Scientist: The target is shikimate kinase: MDLVVVNFMEDNQAGVSRLISEFLHRPVTDLNQEIVNLSGQTMDELTMSRGEENLRQIEHDVFGAKLAERNVVLTAPSHVLTRYENLKMLQETGAFVVVLKDQKNADKTFEAMLEQNFGHDRMIDAAELSTKEAARRVAACWSTQKAA

The starting antibody Fv, numbered sequentially along each chain, is: VH: EVQLQESGPSLVKPSQTLSLTCSVTGDSIRNNRWSWIRKFPGNKLEYMGYINSSGSTYYHPSLKSRISITRDTSKNQHYLQLSSVTTEDTATYYCANGYGEYWGEGTLVTVSA VL: DIVLTQSPATLSVTPGDSVSLSCRASQSVDELLHWYQQKSHESPRLLIKYADERASGIPSRFSGSGSGTDFTLSINSVETEDFGMYFCQQRFQPPFTFGGGTKLEIK

Folding the sequences together gives this model.
Amino acid sequence: MDLVVVNFMEDNQAGVSRLISEFLHRPVTDLNQEIVNLSGQTMDELTMSRGEENLRQIEHDVFGAKLAERNVVLTAPSHVLTRYENLKMLQETGAFVVVLKDQKNADKTFEAMLEQNFGHDRMIDAAELSTKEAARRVAACWSTQKAA
Amino acid sequence: EVQLQESGPSLVKPSQTLSLTCSVTGDSIRNNRWSWIRKFPGNKLEYMGYINSSGSTYYHPSLKSRISITRDTSKNQHYLQLSSVTTEDTATYYCANGYGEYWGEGTLVTVSA
Amino acid sequence: DIVLTQSPATLSVTPGDSVSLSCRASQSVDELLHWYQQKSHESPRLLIKYADERASGIPSRFSGSGSGTDFTLSINSVETEDFGMYFCQQRFQPPFTFGGGTKLEIK
Repeated sequence: MDLVVVNFMEDNQAGVSRLISEFLHRPVTDLNQEIVNLSGQTMDELTMSRGEENLRQIEHDVFGAKLAERNVVLTAPSHVLTRYENLKMLQETGAFVVVLKDQKNADKTFEAMLEQNFGHDRMIDAAELSTKEAARRVAACWSTQKAA
Repeated sequence: EVQLQESGPSLVKPSQTLSLTCSVTGDSIRNNRWSWIRKFPGNKLEYMGYINSSGSTYYHPSLKSRISITRDTSKNQHYLQLSSVTTEDTATYYCANGYGEYWGEGTLVTVSA
Repeated sequence: DIVLTQSPATLSVTPGDSVSLSCRASQSVDELLHWYQQKSHESPRLLIKYADERASGIPSRFSGSGSGTDFTLSINSVETEDFGMYFCQQRFQPPFTFGGGTKLEIK
């Protein structure tokens, strides 16, 4: 079963990914880092060279390819699920989804939609958590599901 | 309790291949990441590389052309090979789990003519 | 590679003193910083994991702090068994580099 972490916290994505990998003892794919690795360009460079629409398509393609690998741990920024096709892929693959919320500056309608789709127990309020605390809560959430 | 023990020759000649074995007891090597670290004279530690539970590897870029880390899950062992050694490869070699919780006792390998 | 700079290189103290050892990273490693102790003729021993969490069996006189680029290992009331080498290691990105070490020695 895939674990997919949707992160609203914009400035800690790499650290969260590494800490989740450390705590679960599993490789974690960070979607942005995977795109950087495959393209040889930073996300800023890709935005400048390819434009927003092409970047969203690259995200979609890489996201789908990683989900198809089964038994992966994938972290992604929250905007990836604003694209309906990505949300649909998560629902159809049966991935275990955990959301790291940012209560202070998040789109409340979008967060509510995610809660409706994945459940209240998959939503972690991370606004006042350190990167390590956020990663620990994700790991705990996954471990509780495995025990159930 | 998880325990690790390095074994192999203590003396290797320049240009030969250094081969070491790490024997693990108390857990299956499938369940963890396994690393090799070496300590040079003068107390400098170098992270050499690891093998994941999937069997995939990572190698330090400076060693990538000479290093191989492999495993035999049926023997619960993992292995280090370092080819084309020089006197600068003289060090104490440790195996450890990839998260630094468990270390072997270390084995001094001297590279000398 | 992420470079870790430890200071001081050597710290001479009397048992009972309290000391702080510094580790500075060339770029942010978030909280992914471990501290190890290595006494003569022994293997490295994990003391502090993820900047501030004592590993199992580590006495409470050891503590860690910091995040990002600046990290500190503190030893409150040094005991004679604490003399030896101390290394930091970052685990933010491979290769998981170590600092050059601080030698804690008796004055």

Colleague: Every structure and binding outcome we discuss is a computational prediction, not a measurement.

Scientist: What does light-chain D30L do?

Colleague: It ranks far lower than the starting design, which stays as the reference. In CDR-L1, the aspartate only grazes target G15 and T131. With leucine, the antibody cannot be placed reliably, so there are no new contacts to read. A polar side chain may suit this spot better than a hydrophobic one, but such faint contacts don't explain so large a drop.

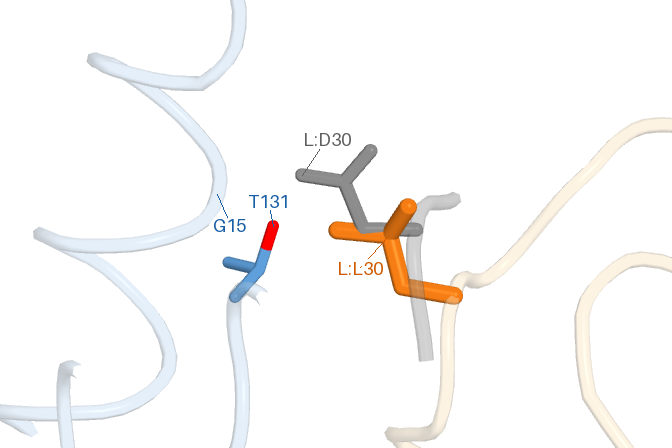
Light-chain D30L beside target G15 and T131, with the old side chain gray, the new one orange and target residues blue. Each close-up shows one of several predicted models, with close polar atoms joined by dashes; only those that persist from model to model count as bonds in the text.

Scientist: How about heavy-chain N52D together with light-chain F92L/P94D?

Colleague: That variant ranks far higher and becomes the reference. In CDR-L3, P94 has no stable partner, whereas the new aspartate forms a salt bridge with target R18. Light-chain L92 does what the phenylalanine does, resting against target A14 and keeping a backbone hydrogen bond to R18. In CDR-H2, residue 52 goes from skimming target P27 to lying against it. Light-chain R91 loses its packing against target E22. Pairing an acid with the arginine makes chemical sense, but the edits arrive together, so none can take the credit alone.

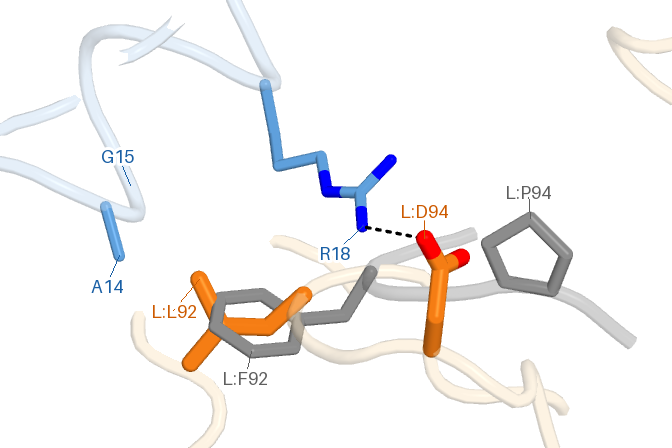
Light-chain F92L/P94D with target A14, G15 and R18.

Scientist: And heavy-chain E101Q with light-chain E31D/E53Y?

Colleague: It ranks far lower, and the edits are dropped. In the reference, light-chain E53 in CDR-L2 makes salt bridges with target K132 and R136. Light-chain E31 in CDR-L1 lies along that lysine and hydrogen-bonds to its backbone, while heavy-chain E101 in CDR-H3 just brushes target H25. The variant has no trustworthy pose. Tyrosine removes a charge facing a basic patch, and the shorter aspartate may not reach the backbone, but the loss can't be pinned on any single edit.

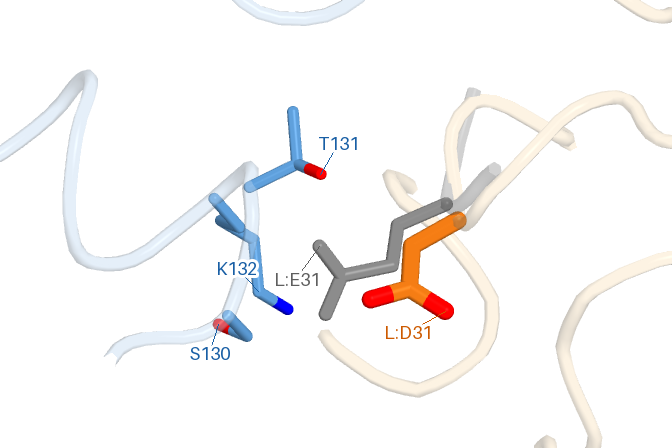
Light-chain E31D with target S130, T131 and K132, the variant overlaid on the earlier design's pose.

Scientist: What happens with heavy-chain Y99V?

Colleague: This one ranks higher and is the new reference. The CDR-H3 tyrosine sits against target E22 and H25, while the valine holds no consistent contact in this prediction. The gains appear elsewhere. Heavy-chain S53 now hydrogen-bonds to the backbone of target H25, and heavy-chain R33 hydrogen-bonds to target S21 and no longer sits near the similarly charged target R18. Removing the ring plausibly lets the neighbouring loops settle more favorably.

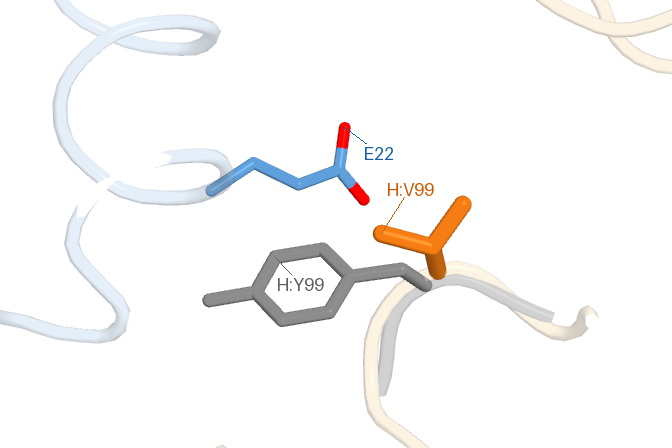
Heavy-chain Y99V with target E22, the old binder overlaid on the new pose.

Scientist: Where does light-chain F96Y land?

Colleague: About level with the reference, so phenylalanine stays. In CDR-L3, that ring rests against target R18, whereas tyrosine makes only glancing contact with target R18 and E22. The added hydroxyl finds no steady hydrogen bond to the target, and the looser contact carries no clear cost.

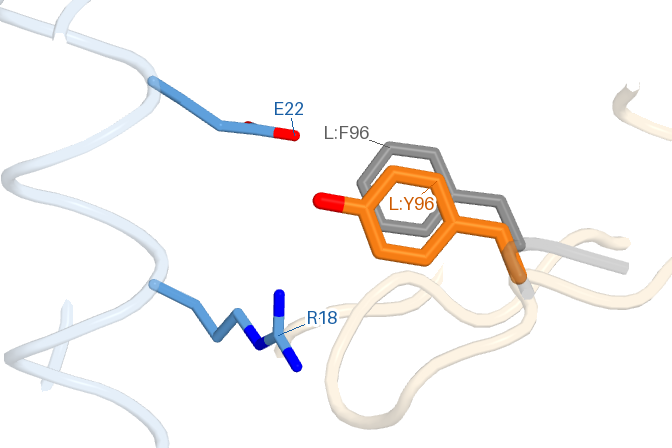
Light-chain F96Y with target R18 and E22.

Scientist: And heavy-chain S56D?

Colleague: The ranking is essentially unchanged, and the edit isn't kept. This CDR-H2 serine skims target P27. Aspartate sits more snugly against the proline, and heavy-chain D52, whose contact varies between predictions, closes in on it too. Closer contact with that proline is evidently not enough by itself.

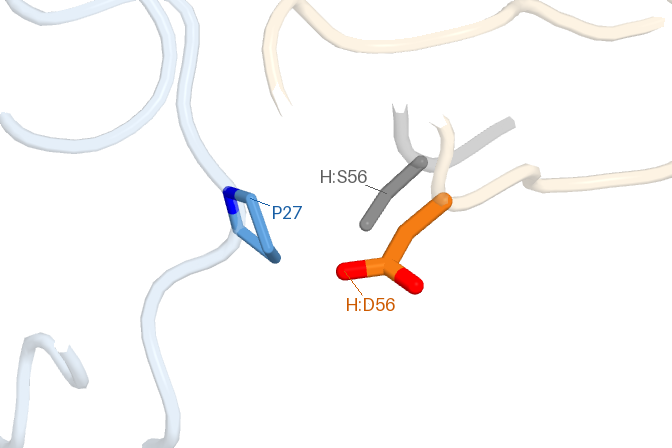
Heavy-chain S56D with target P27.

Scientist: What about heavy-chain S54D, in the same loop?

Colleague: It ranks higher and takes over as the reference. Serine lightly brushes target H25 and P27, while aspartate settles against P27, again joined by heavy-chain D52. These changes closely resemble those of heavy-chain S56D, so the contacts don't explain why only this edit helps. Its charge may be better placed relative to nearby target R26, but no salt bridge appears to support that guess.

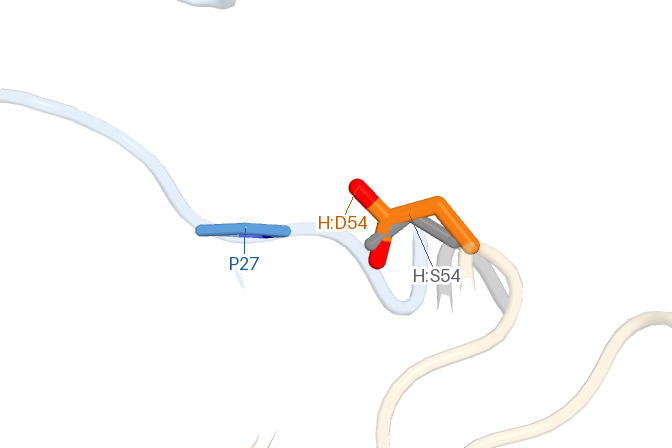
Heavy-chain S54D with target P27.

Scientist: How does heavy-chain V99A fare?

Colleague: It ranks about the same, so valine remains. In the current reference, the valine does lean on target E22, and the smaller alanine gives up that contact. This suggests that the earlier gain comes from removing tyrosine more than from anything valine supplies.

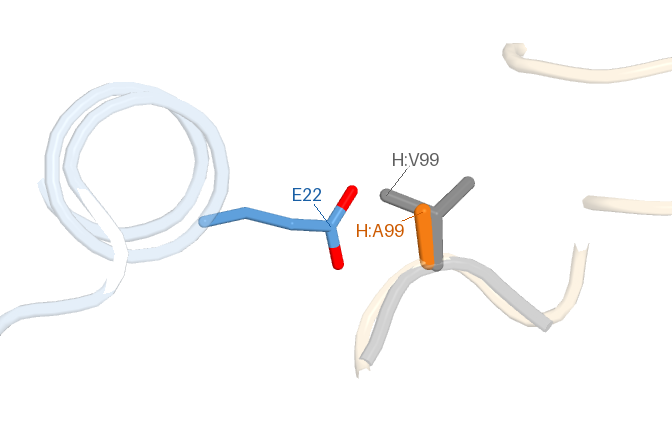
Heavy-chain V99A with target E22.

Scientist: What comes of light-chain D94G?

Colleague: The variant roughly ties with the reference, which keeps its aspartate. Glycine loses the salt bridge to target R18, and the backbone hydrogen bond from light-chain L92 to that arginine goes too, as does the contact between heavy-chain V99 and target E22. However, heavy-chain Y50 gains a hydrogen bond to target R18, which may compensate. The salt bridge looks dispensable here, a reason not to credit it alone for the earlier combined gain.

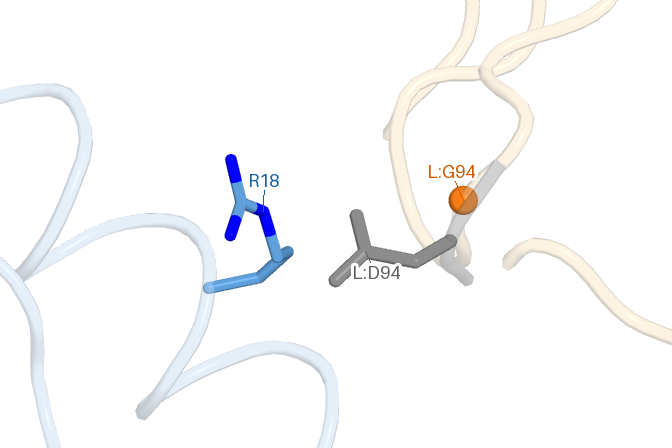
Light-chain D94G with target R18.

Scientist: And heavy-chain D52N, which restores the starting residue?

Colleague: There is no real change in rank, and aspartate is retained. Both side chains lie against target H25, R26 and P27. Since they are similar in shape, fit seems to matter more than charge at this position, at least with heavy-chain D54 present.

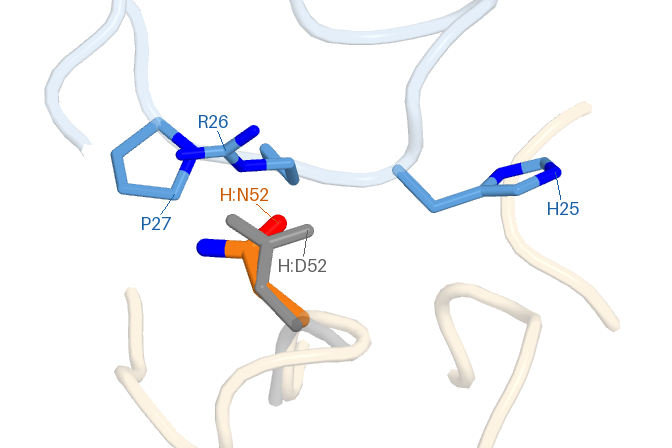
Heavy-chain D52N with target H25, R26 and P27.

Scientist: What does heavy-chain V99R give?

Colleague: It ranks on a par with the reference and isn't carried forward. Arginine keeps valine's contact with target E22 and also reaches target F23, touching it and hydrogen-bonding to its backbone. Heavy-chain R33 adds a backbone hydrogen bond to target H25, and light-chain L32 meets target G15. The cost of ordering and desolvating a long, charged side chain may offset these gains. Because arginine is tolerated, tyrosine's drawback is probably its rigid ring more than size alone.

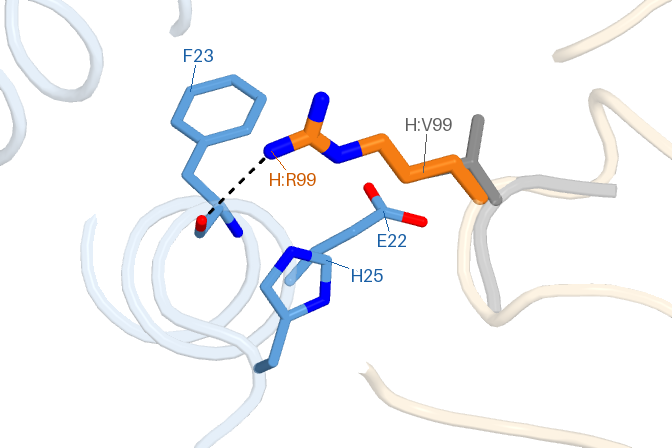
Heavy-chain V99R with target E22, F23 and H25.

Scientist: How about light-chain L32D?

Colleague: That ranks far lower, so leucine stays. In CDR-L1, it nestles against target R18 and L19. Aspartate gives up that hydrophobic packing and puts a negative charge near target E22. Its neighbours suffer too: light-chain D30 loses its packing and hydrogen bond with target T131, and light-chain E31 loses its hydrogen bond to that threonine's backbone. Light-chain R91 does gain packing against target E22, but repulsion and the lost nonpolar contact probably unsettle CDR-L1.

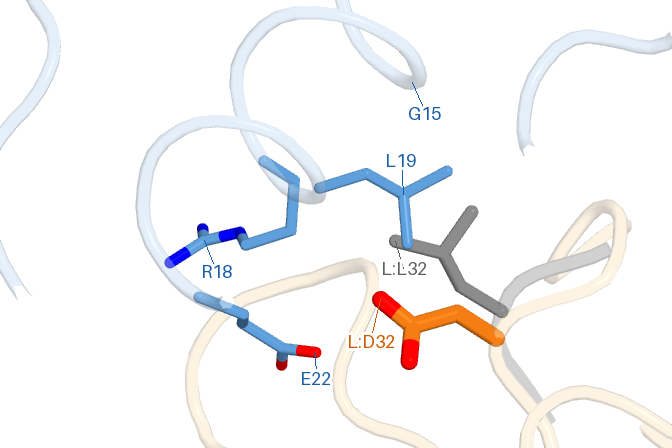
Light-chain L32D with target G15, R18, L19 and E22.

Scientist: Where does heavy-chain V99I come out?

Colleague: About even, leaving the reference as it is. Isoleucine meets target E22 just as valine does, while light-chain Y50 loses its packing against that glutamate. An extra carbon on a similar branched side chain brings no net benefit.

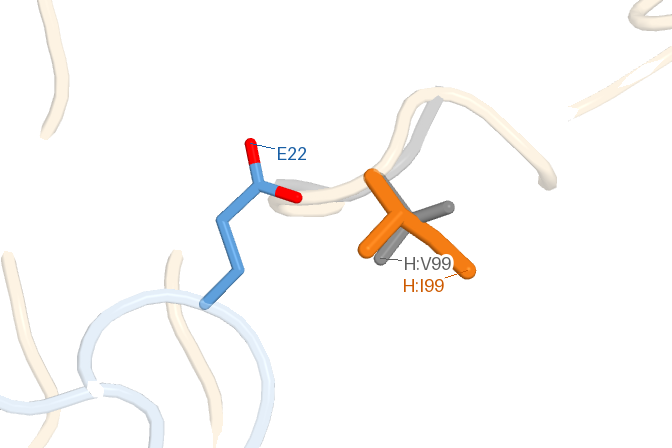
Heavy-chain V99I with target E22.

Scientist: And heavy-chain N32D?

Colleague: Its rank is much the same, and the edit is not adopted. In CDR-H1, asparagine only grazes target H25, whereas aspartate hydrogen-bonds to it, and heavy-chain N31 adds a backbone hydrogen bond to the same histidine. Meanwhile, heavy-chain R33 no longer lies against target H25, nor heavy-chain V99 against target E22. The gains and losses appear to cancel.

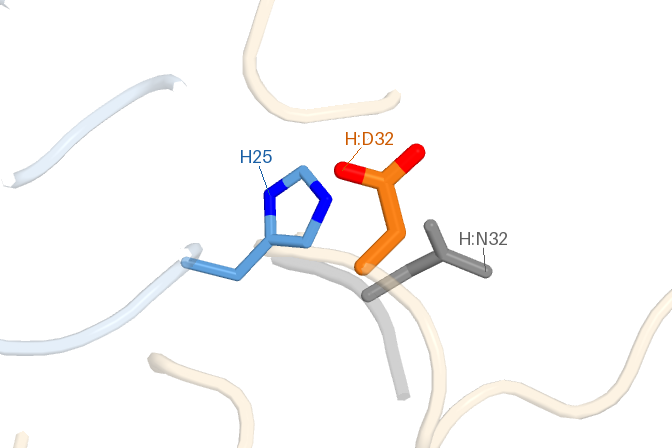
Heavy-chain N32D with target H25.

Scientist: Which design is best overall?

Colleague: The one carrying heavy-chain N52D/S54D/Y99V and light-chain F92L/P94D. It ranks far higher than the start, and its interface is predicted with confidence. Its sequence is: VH: EVQLQESGPSLVKPSQTLSLTCSVTGDSIRNNRWSWIRKFPGNKLEYMGYIDSDGSTYYHPSLKSRISITRDTSKNQHYLQLSSVTTEDTATYYCANGVGEYWGEGTLVTVSA VL: DIVLTQSPATLSVTPGDSVSLSCRASQSVDELLHWYQQKSHESPRLLIKYADERASGIPSRFSGSGSGTDFTLSINSVETEDFGMYFCQQRLQDPFTFGGGTKLEIK

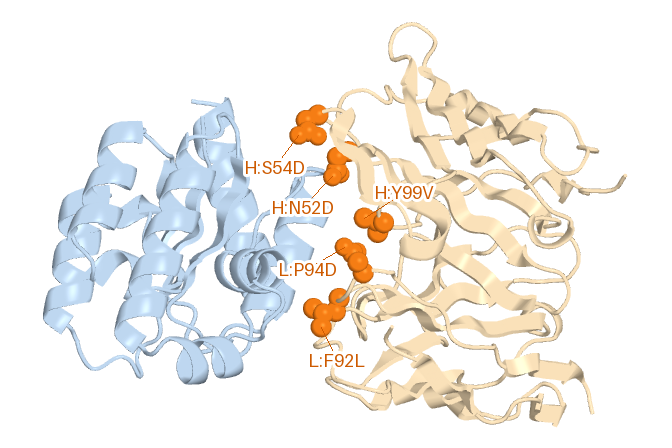
The whole final complex, with the target pale blue, the binder pale orange and side chains that differ from the start as orange spheres.

Scientist: So what does this target want from a binder?

Colleague: The predictions favor a light chain with hydrophobic packing flanked by acids. Light-chain L32 covers target R18 and L19, light-chain D30 and E31 hydrogen-bond around target T131 and K132, and light-chain D52 and E53 pair with target K132, the latter also with R136. Target E22 takes a hydrogen bond from light-chain Y50 and a salt bridge from light-chain R91, though no edit tests those two or light-chain D52. Light-chain L92, D94 and F96 surround target R18, with glycine tolerated at 94 and tyrosine at 96.

On the heavy chain, R33 and S53 supply hydrogen bonds to target S21 and H25, and CDR-H2 lies along target H25 to P27. The predictions favor aspartate over serine at heavy-chain 54 and accept aspartate or asparagine at 52. Heavy-chain 99 does about equally well with valine, alanine, isoleucine or arginine.

They disfavor tyrosine at heavy-chain 99, leucine at light-chain 30, aspartate at light-chain 32, and light-chain E31D/E53Y combined with heavy-chain E101Q. Extra contacts alone often leave predicted binding unchanged, so preserving the light chain's packing and charge pattern comes first.